# Comparing minibinder variants against human LSm3

The target is human U6 snRNA-associated Sm-like protein LSm3.

Target sequence: ADDVDQQQTTNTVEEPLDLIRLSLDERIYVKMRNDRELRGRLHAYDQHLNMILGDVEETVTTIEIDEETYEEIYKSTKRNIPMLFVRGDGVVLVAPPLRVG

Starting binder: SSEFDRRLLEYLKDILENMRGMPPKEAFEAIMNAVVIAMEGGNTEVLYPGDQRRLMVKFLRLMMRLMKAPPDEDVEEPRKMLKSFIEDYEKALQ

A model of the two together, with the target as the first chain:
Amino acid sequence: ADDVDQQQTTNTVEEPLDLIRLSLDERIYVKMRNDRELRGRLHAYDQHLNMILGDVEETVTTIEIDEETYEEIYKSTKRNIPMLFVRGDGVVLVAPPLRVG
Amino acid sequence: SSEFDRRLLEYLKDILENMRGMPPKEAFEAIMNAVVIAMEGGNTEVLYPGDQRRLMVKFLRLMMRLMKAPPDEDVEEPRKMLKSFIEDYEKALQ
């Protein structure tokens, strides 16, 4: 690219949004603050990472204590959601779908 | 929930009345923000859970049209799409 001001333009919030823009109409992985993971098709997004996802697989992981053994038990539940609006302030991480869920 | 739906409709009707002359990006952002505000403290909201696929498709088409529109394109067609969506949404809630 013909970019003479490269050092000053690299410190903007728009670079993370460019990565998400490249994921438009593709499947995307989204990790939420509350131990929820989402895998779905990215239909729309804005600069605050609010997103509209389709064909979503939601995985919720909880930790329970076995009352008899006192061991930690990890339980995961999955559900399918045709269309989900995701509020950007709950997002921890957005990534390409390299991870198999 | 019916309260989310009522709030969202209220905000969308306000946008419908005020979107003439907006660039498509501003209209897109207004609608996205309307959903956020209608959610109050939630992190996610399931849109039209299981019973109104037509509403899902209409909303998505509107949002994709606005998001992909050239910056200088007027919002007359999106406005008609929003109006149609609001009418169908109200019917679904009766």

All structures and outcomes below come from computational predictions assessed at the binding interface, not from measurements.

## 1. V35W and E45M

The first variant combined V35W in the binder's helix 2 with E45M in its strand, and ranked far lower than the start. V35 had rested against target F85, while the backbone of E45 had hydrogen-bonded to that same residue. The altered binder could not be placed reliably on the target. Tryptophan may have been too bulky for valine's space, but the replacements were not tested separately. The start remained the running best.

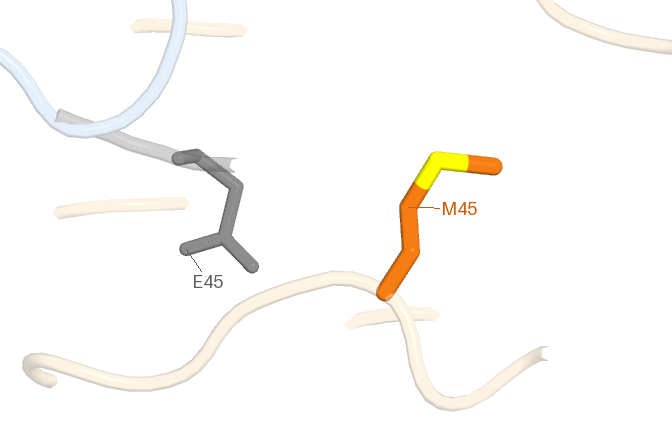
E45M with the old binder laid onto the new pose, in the close-up colours of gray for old side chains, orange for new ones and blue for any target residues. Only one of the repeated predictions is pictured each time, with dashes for its possible hydrogen bonds; some don't hold up in repeat predictions, and the text doesn't count them.

## 2. M32G and M64Q

With M32G in helix 2 and M64Q in helix 3, predicted binding was much weaker. Binder M32 had stretched across target Y45, D46, N50, I52 and F85, whereas glycine only grazed F85. Q64 gained a hydrogen bond to the backbone of target H43, and some new packing appeared elsewhere. Those gains probably could not offset the loss of a long hydrophobic side chain from the middle of the interface. Neither replacement was kept.

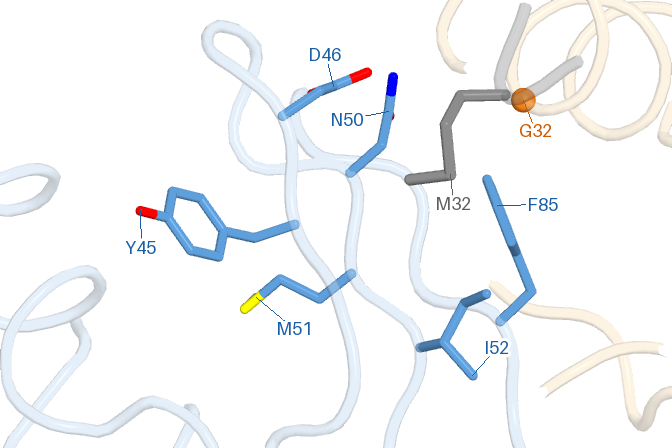
M32G beside target Y45, D46, N50, I52 and F85.

## 3. V36E and T44Y

Pairing V36E in helix 2 with T44Y in the strand was expected to hurt badly. V36 had contacted target F85 and R87, and T44 had hydrogen-bonded to target R36 while lying against L84 and V86. The variant had no dependable binding pose and was dropped. A charge beside phenylalanine and a large ring in threonine's place are both plausible causes.

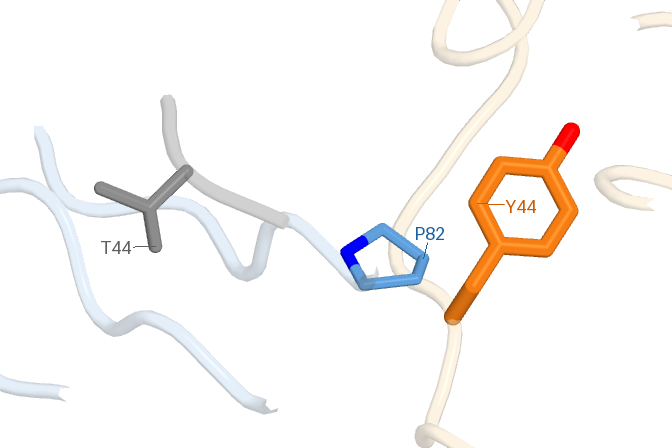
T44Y and target P82, with the old binder superimposed on the new pose.

## 4. V36L and L60Y

V36L in helix 2 and L60Y in helix 3 together ranked far below the start. Locally, both gained contacts: L36 reached target N50, while Y60 added target I52 and a hydrogen bond to the backbone of P82. However, binder M32 lost its packing against target Y45 and F85, and binder M39 lost target R87. The larger side chains may have shifted helix 2 out of its seat, a cost that new polar contacts elsewhere did not appear to cover. The start was retained.

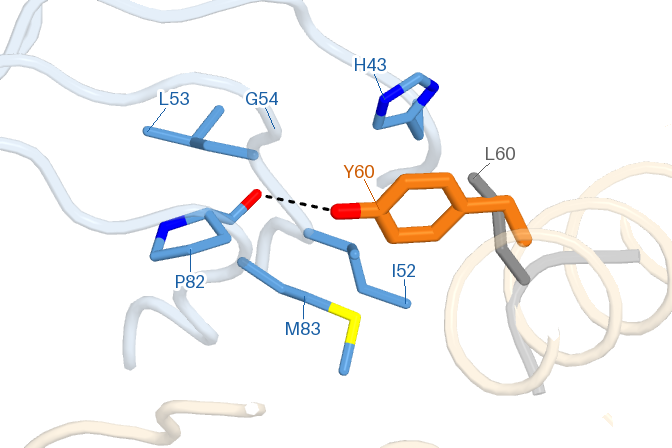
L60Y among target H43, I52, P82 and M83.

## 5. M32H and E40D

This variant carried M32H in helix 2 and E40D in the following loop, and was predicted to bind much more weakly. In the start, binder M32 had covered the patch around target I52 and F85, and the E40 backbone had hydrogen-bonded to target R87. The new pose was too uncertain to interpret. Histidine, being more polar and less flexible than methionine, may have suited that patch poorly, although E40D could also have contributed. Both were discarded.

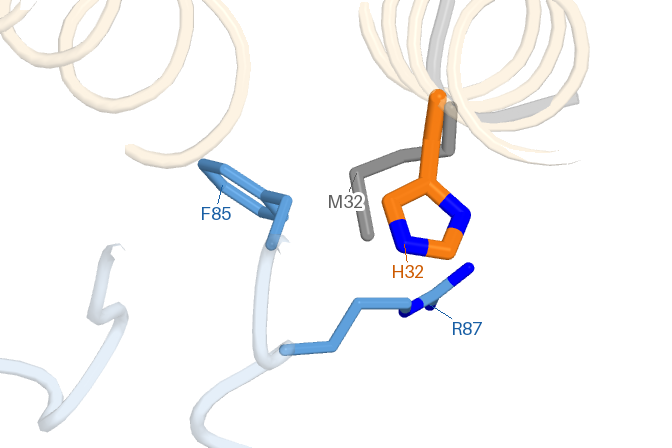
M32H with target F85 and R87, the old binder overlaid on the new pose.

## 6. V35Y and M64L

The combination of V35Y in helix 2 and M64L in helix 3 was predicted to be severely damaging. V35 had sat against target F85, whereas M64 had only brushed target D25 and H43. No trustworthy pose emerged, so the start stayed in place. Both variants with a large aromatic at binder position 35 behaved this way, which suggests limited room there, though each carried another replacement.

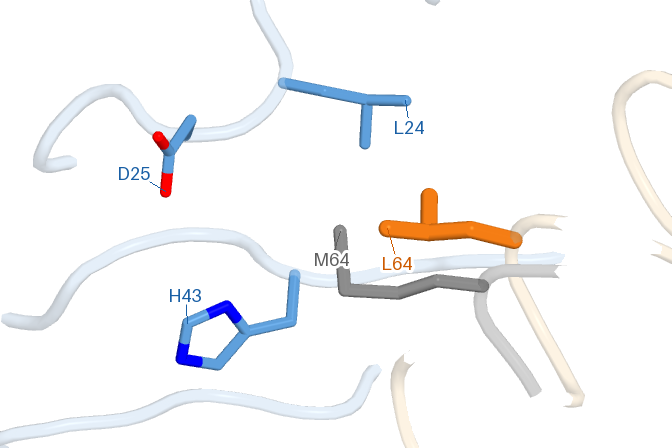
M64L near target L24, D25 and H43.

## 7. N43Y and T44A

N43Y in the loop before the strand, together with T44A in the strand itself, was expected to help, and this variant became the running best. Y43 preserved asparagine's backbone hydrogen bond with target R87 and added packing against R33, D89 and G90. Binder A44 still touched target L84 but gave up threonine's contacts with R36 and V86. The ring's broader contact surface could explain the gain, but neither replacement can be credited alone.

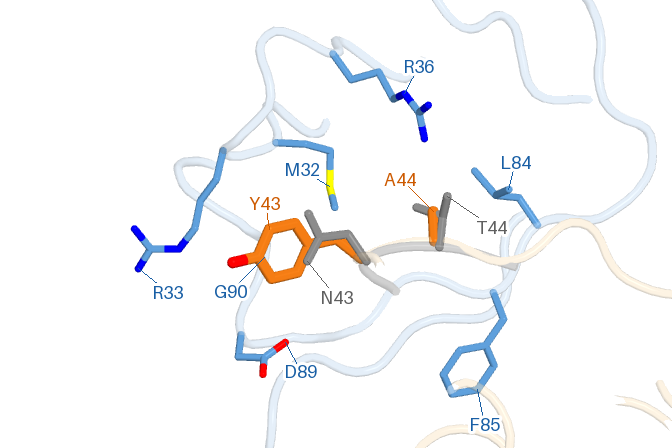
N43Y and T44A with target R33, R36, L84, D89 and G90.

## 8. Y43N and P71N

Restoring asparagine through Y43N, alongside the loop replacement P71N, left the ranking about level with the running best. The tyrosine's packing disappeared, but the backbone bond to target R87 survived, and the backbone of binder G42 also bonded to R87. Position 71 had no lasting target contact in either form. The ring therefore looked dispensable in this setting, although the running best kept it.

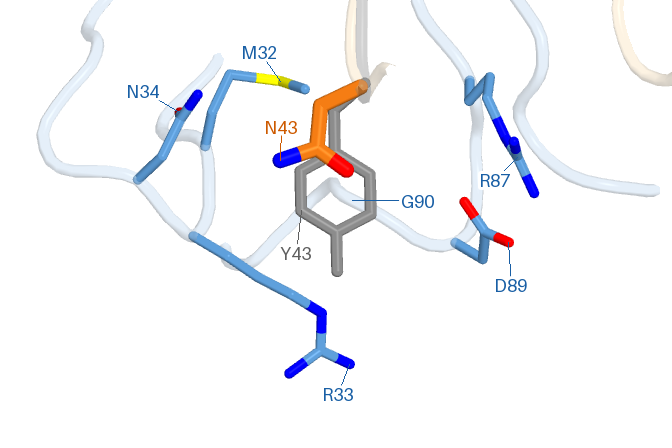
Y43N beside target R33, N34, R87, D89 and G90.

## 9. E45V and M63V

With E45V in the strand and M63V in helix 3, the binder was predicted to bind more tightly, and both were carried forward. V45 maintained the backbone pairing with target F85, and V63 contacted target I52 as methionine had. Elsewhere, binder A44 picked up target V86, while binder M32 lost target D46. These small shifts do not clearly explain the gain. Valine favors strand conformations and may have steadied the pairing, but its effect at position 45 was not isolated.

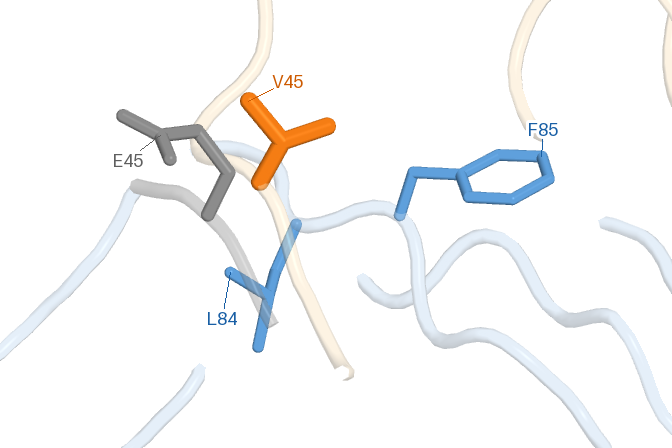
E45V alongside target L84 and F85.

## 10. Y43D and M64R

Y43D in the loop and M64R in helix 3 were predicted to be tolerated, with no real gain over variant 9. D43 traded the ring's packing for a hydrogen bond to target N34 and kept the backbone bond with R87, but sat near the likewise negative D89. R64 turned a marginal contact into a salt bridge with target D25 and a hydrogen bond to the H43 backbone. Gains and costs may have cancelled, or each may have been small. Neither replacement was adopted.

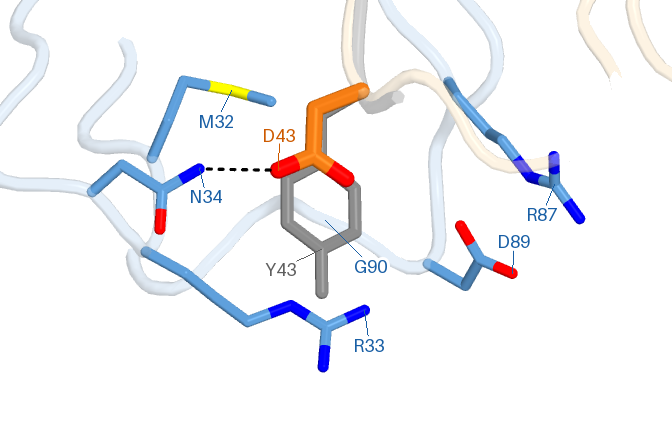
Y43D with target R33, N34, R87 and D89.

## 11. F28H and M64T

Introducing F28H in helix 2 and M64T in helix 3 made predicted binding weaker. F28 had lain across target A44, Y45 and D46, where histidine offered only a hydrogen bond to the Y45 backbone. T64 remained peripheral, and binder V36, A44 and L60 each lost some packing. Losing the phenyl ring's broad nonpolar contact seems the likelier cause, though a role for threonine cannot be excluded. Variant 9 remained the running best.

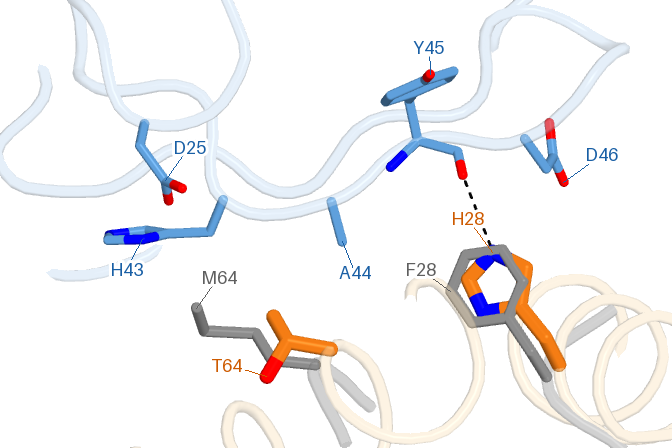
F28H and M64T with target D25, H43, A44, Y45 and D46.

## 12. Y48F and M56R

Y48F in the loop after the strand and M56R in helix 3 ranked slightly higher, giving a new running best. Y48 had leaned on target M83, which F48 only skimmed. R56 retained methionine's contacts with target P82 and M83, presumably through the hydrocarbon portion of its side chain. The contacts offer no clear reason for the small gain.

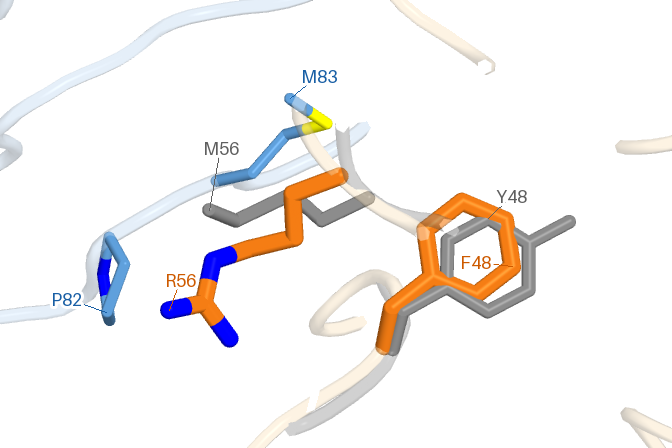
M56R and Y48F near target P82 and M83.

## 13. Y43D and A44T

Predicted binding was essentially unchanged by Y43D and A44T, where the loop meets the strand. D43 replaced the ring's packing with a salt bridge to target R33 and a hydrogen bond to N34, again close to D89. T44 recovered its hydrogen bond and packing with target R36. Neither residue introduced in variant 7 thus seemed essential in this background, leaving the source of that earlier gain unclear. The running best did not change.

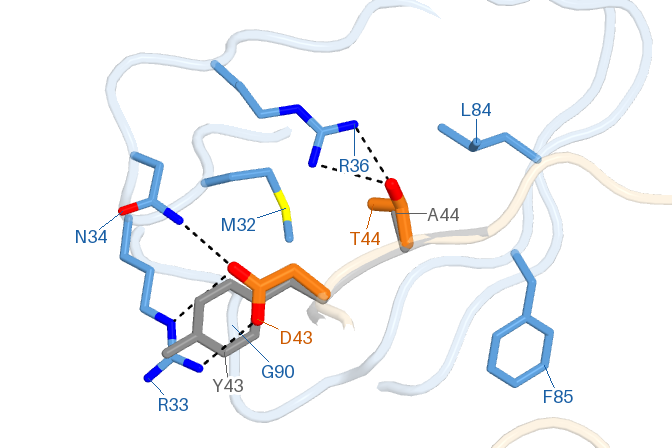
Y43D and A44T beside target R33, N34, R36 and L84.

## 14. G42E and Y43D

The loop replacements G42E and Y43D ranked about even with the running best and were not kept. Like glycine, E42 made only glancing contact with target R87, with no salt bridge despite their opposite charges. D43 nestled against target M32 and R33, forming a salt bridge with the latter while remaining near D89. Its backbone bond to R87 persisted, which may be why this position accepted such different side chains.

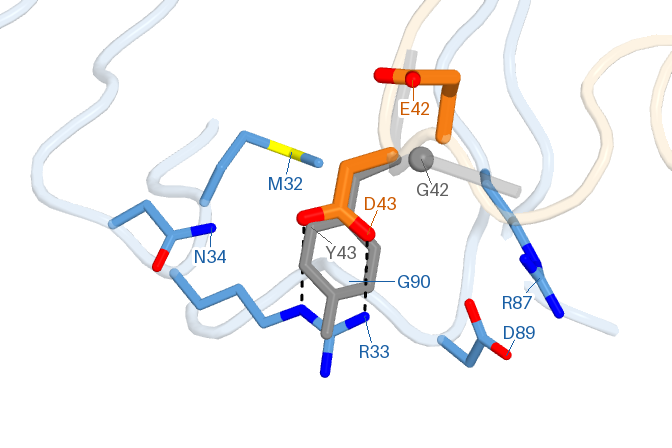
Y43D and G42E with target M32, R33, R87 and D89.

## 15. G41D and Y43N

In the same loop, G41D and Y43N were expected to neither help nor hurt. D41 scarcely reached target R87, much like the glycine before it. N43 lost the ring's packing but held the backbone pairing, and the backbones of binder E40 and G42 gained hydrogen bonds to R87. The loop again appeared to rely mainly on its backbone. Variant 12 stayed the running best.

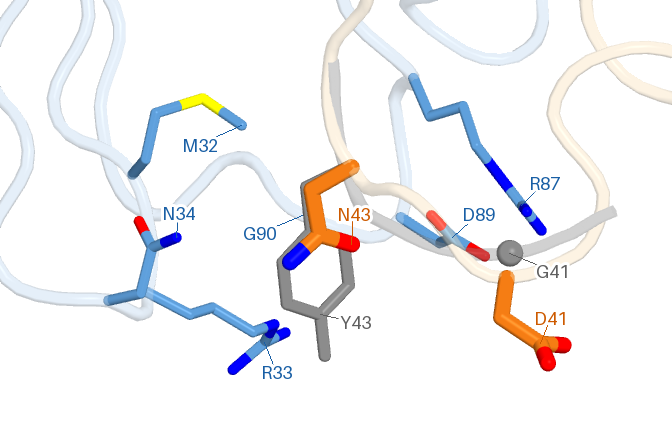
Y43N and G41D near target R33, N34, R87 and D89.

## 16. G41Y and G42Y

Replacing both loop glycines, through G41Y and G42Y, was predicted to be highly damaging. Each had only brushed target R87, yet the variant could not be positioned with any certainty and was set aside. Because each glycine had separately been exchanged for an acidic residue without evident harm, neither seemed strictly required. Adjacent bulky rings, or losing both glycines at once, may have distorted the turn into the strand.

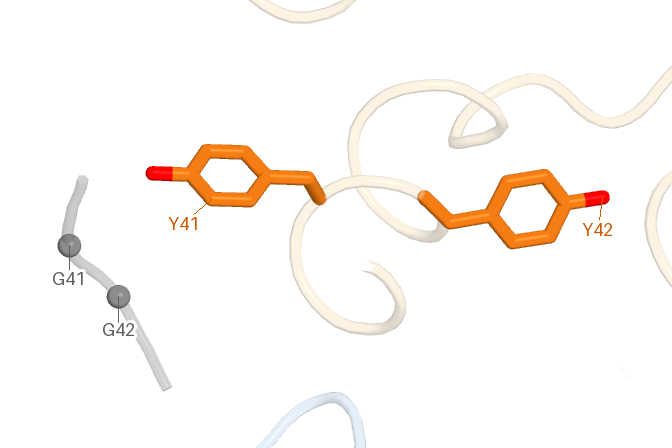
G41Y and G42Y, with the old binder laid onto the new pose.

## What the predictions favor against LSm3

Variant 12 was the overall best and ranked far higher than the start, carrying N43Y, T44A, E45V, Y48F, M56R and M63V. Its interface was predicted with confidence.

Final binder: SSEFDRRLLEYLKDILENMRGMPPKEAFEAIMNAVVIAMEGGYAVVLFPGDQRRLRVKFLRLVMRLMKAPPDEDVEEPRKMLKSFIEDYEKALQ

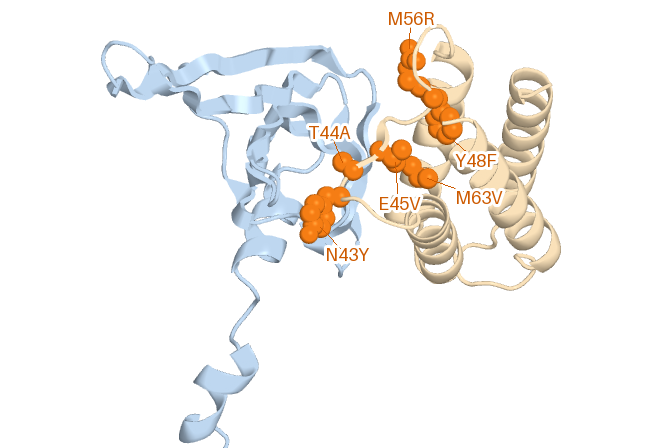
The final complex, with the target pale blue, the binder pale orange and side chains that differ from the start shown as orange spheres.

The predictions favor a binder that pairs with the edge of the target's strand, using the backbones of positions 43, 45 and 47 to bond with target R87, F85 and M83, respectively. Position 43 accepted tyrosine, asparagine or aspartate, and position 44 suited a small residue such as alanine or threonine. Binder V45, V46 and L47 completed this segment in the best design.

Beside that pairing, they favor a closely fitted hydrophobic face on helix 2: phenylalanine at 28 against target Y45, flexible methionine at 32 across Y45, I52 and F85, and compact valines at 35 and 36 joining binder M39 around F85. On helix 3, the best design used a long side chain at 56 against target P82 and M83, leucine at 60 against H43 and M83, methionine at 67 against L24 and A44, and lysine at 68 in a salt bridge with D25.

Since replacements came in pairs, the cautions are inferences. The predictions disfavor large aromatics at binder positions 35, 44 and 60 or at both 41 and 42, extra charge or bulk at 36, glycine or histidine at 32, and histidine at 28. Above all, they favor preserving the central hydrophobic packing over trading it for extra polar contacts.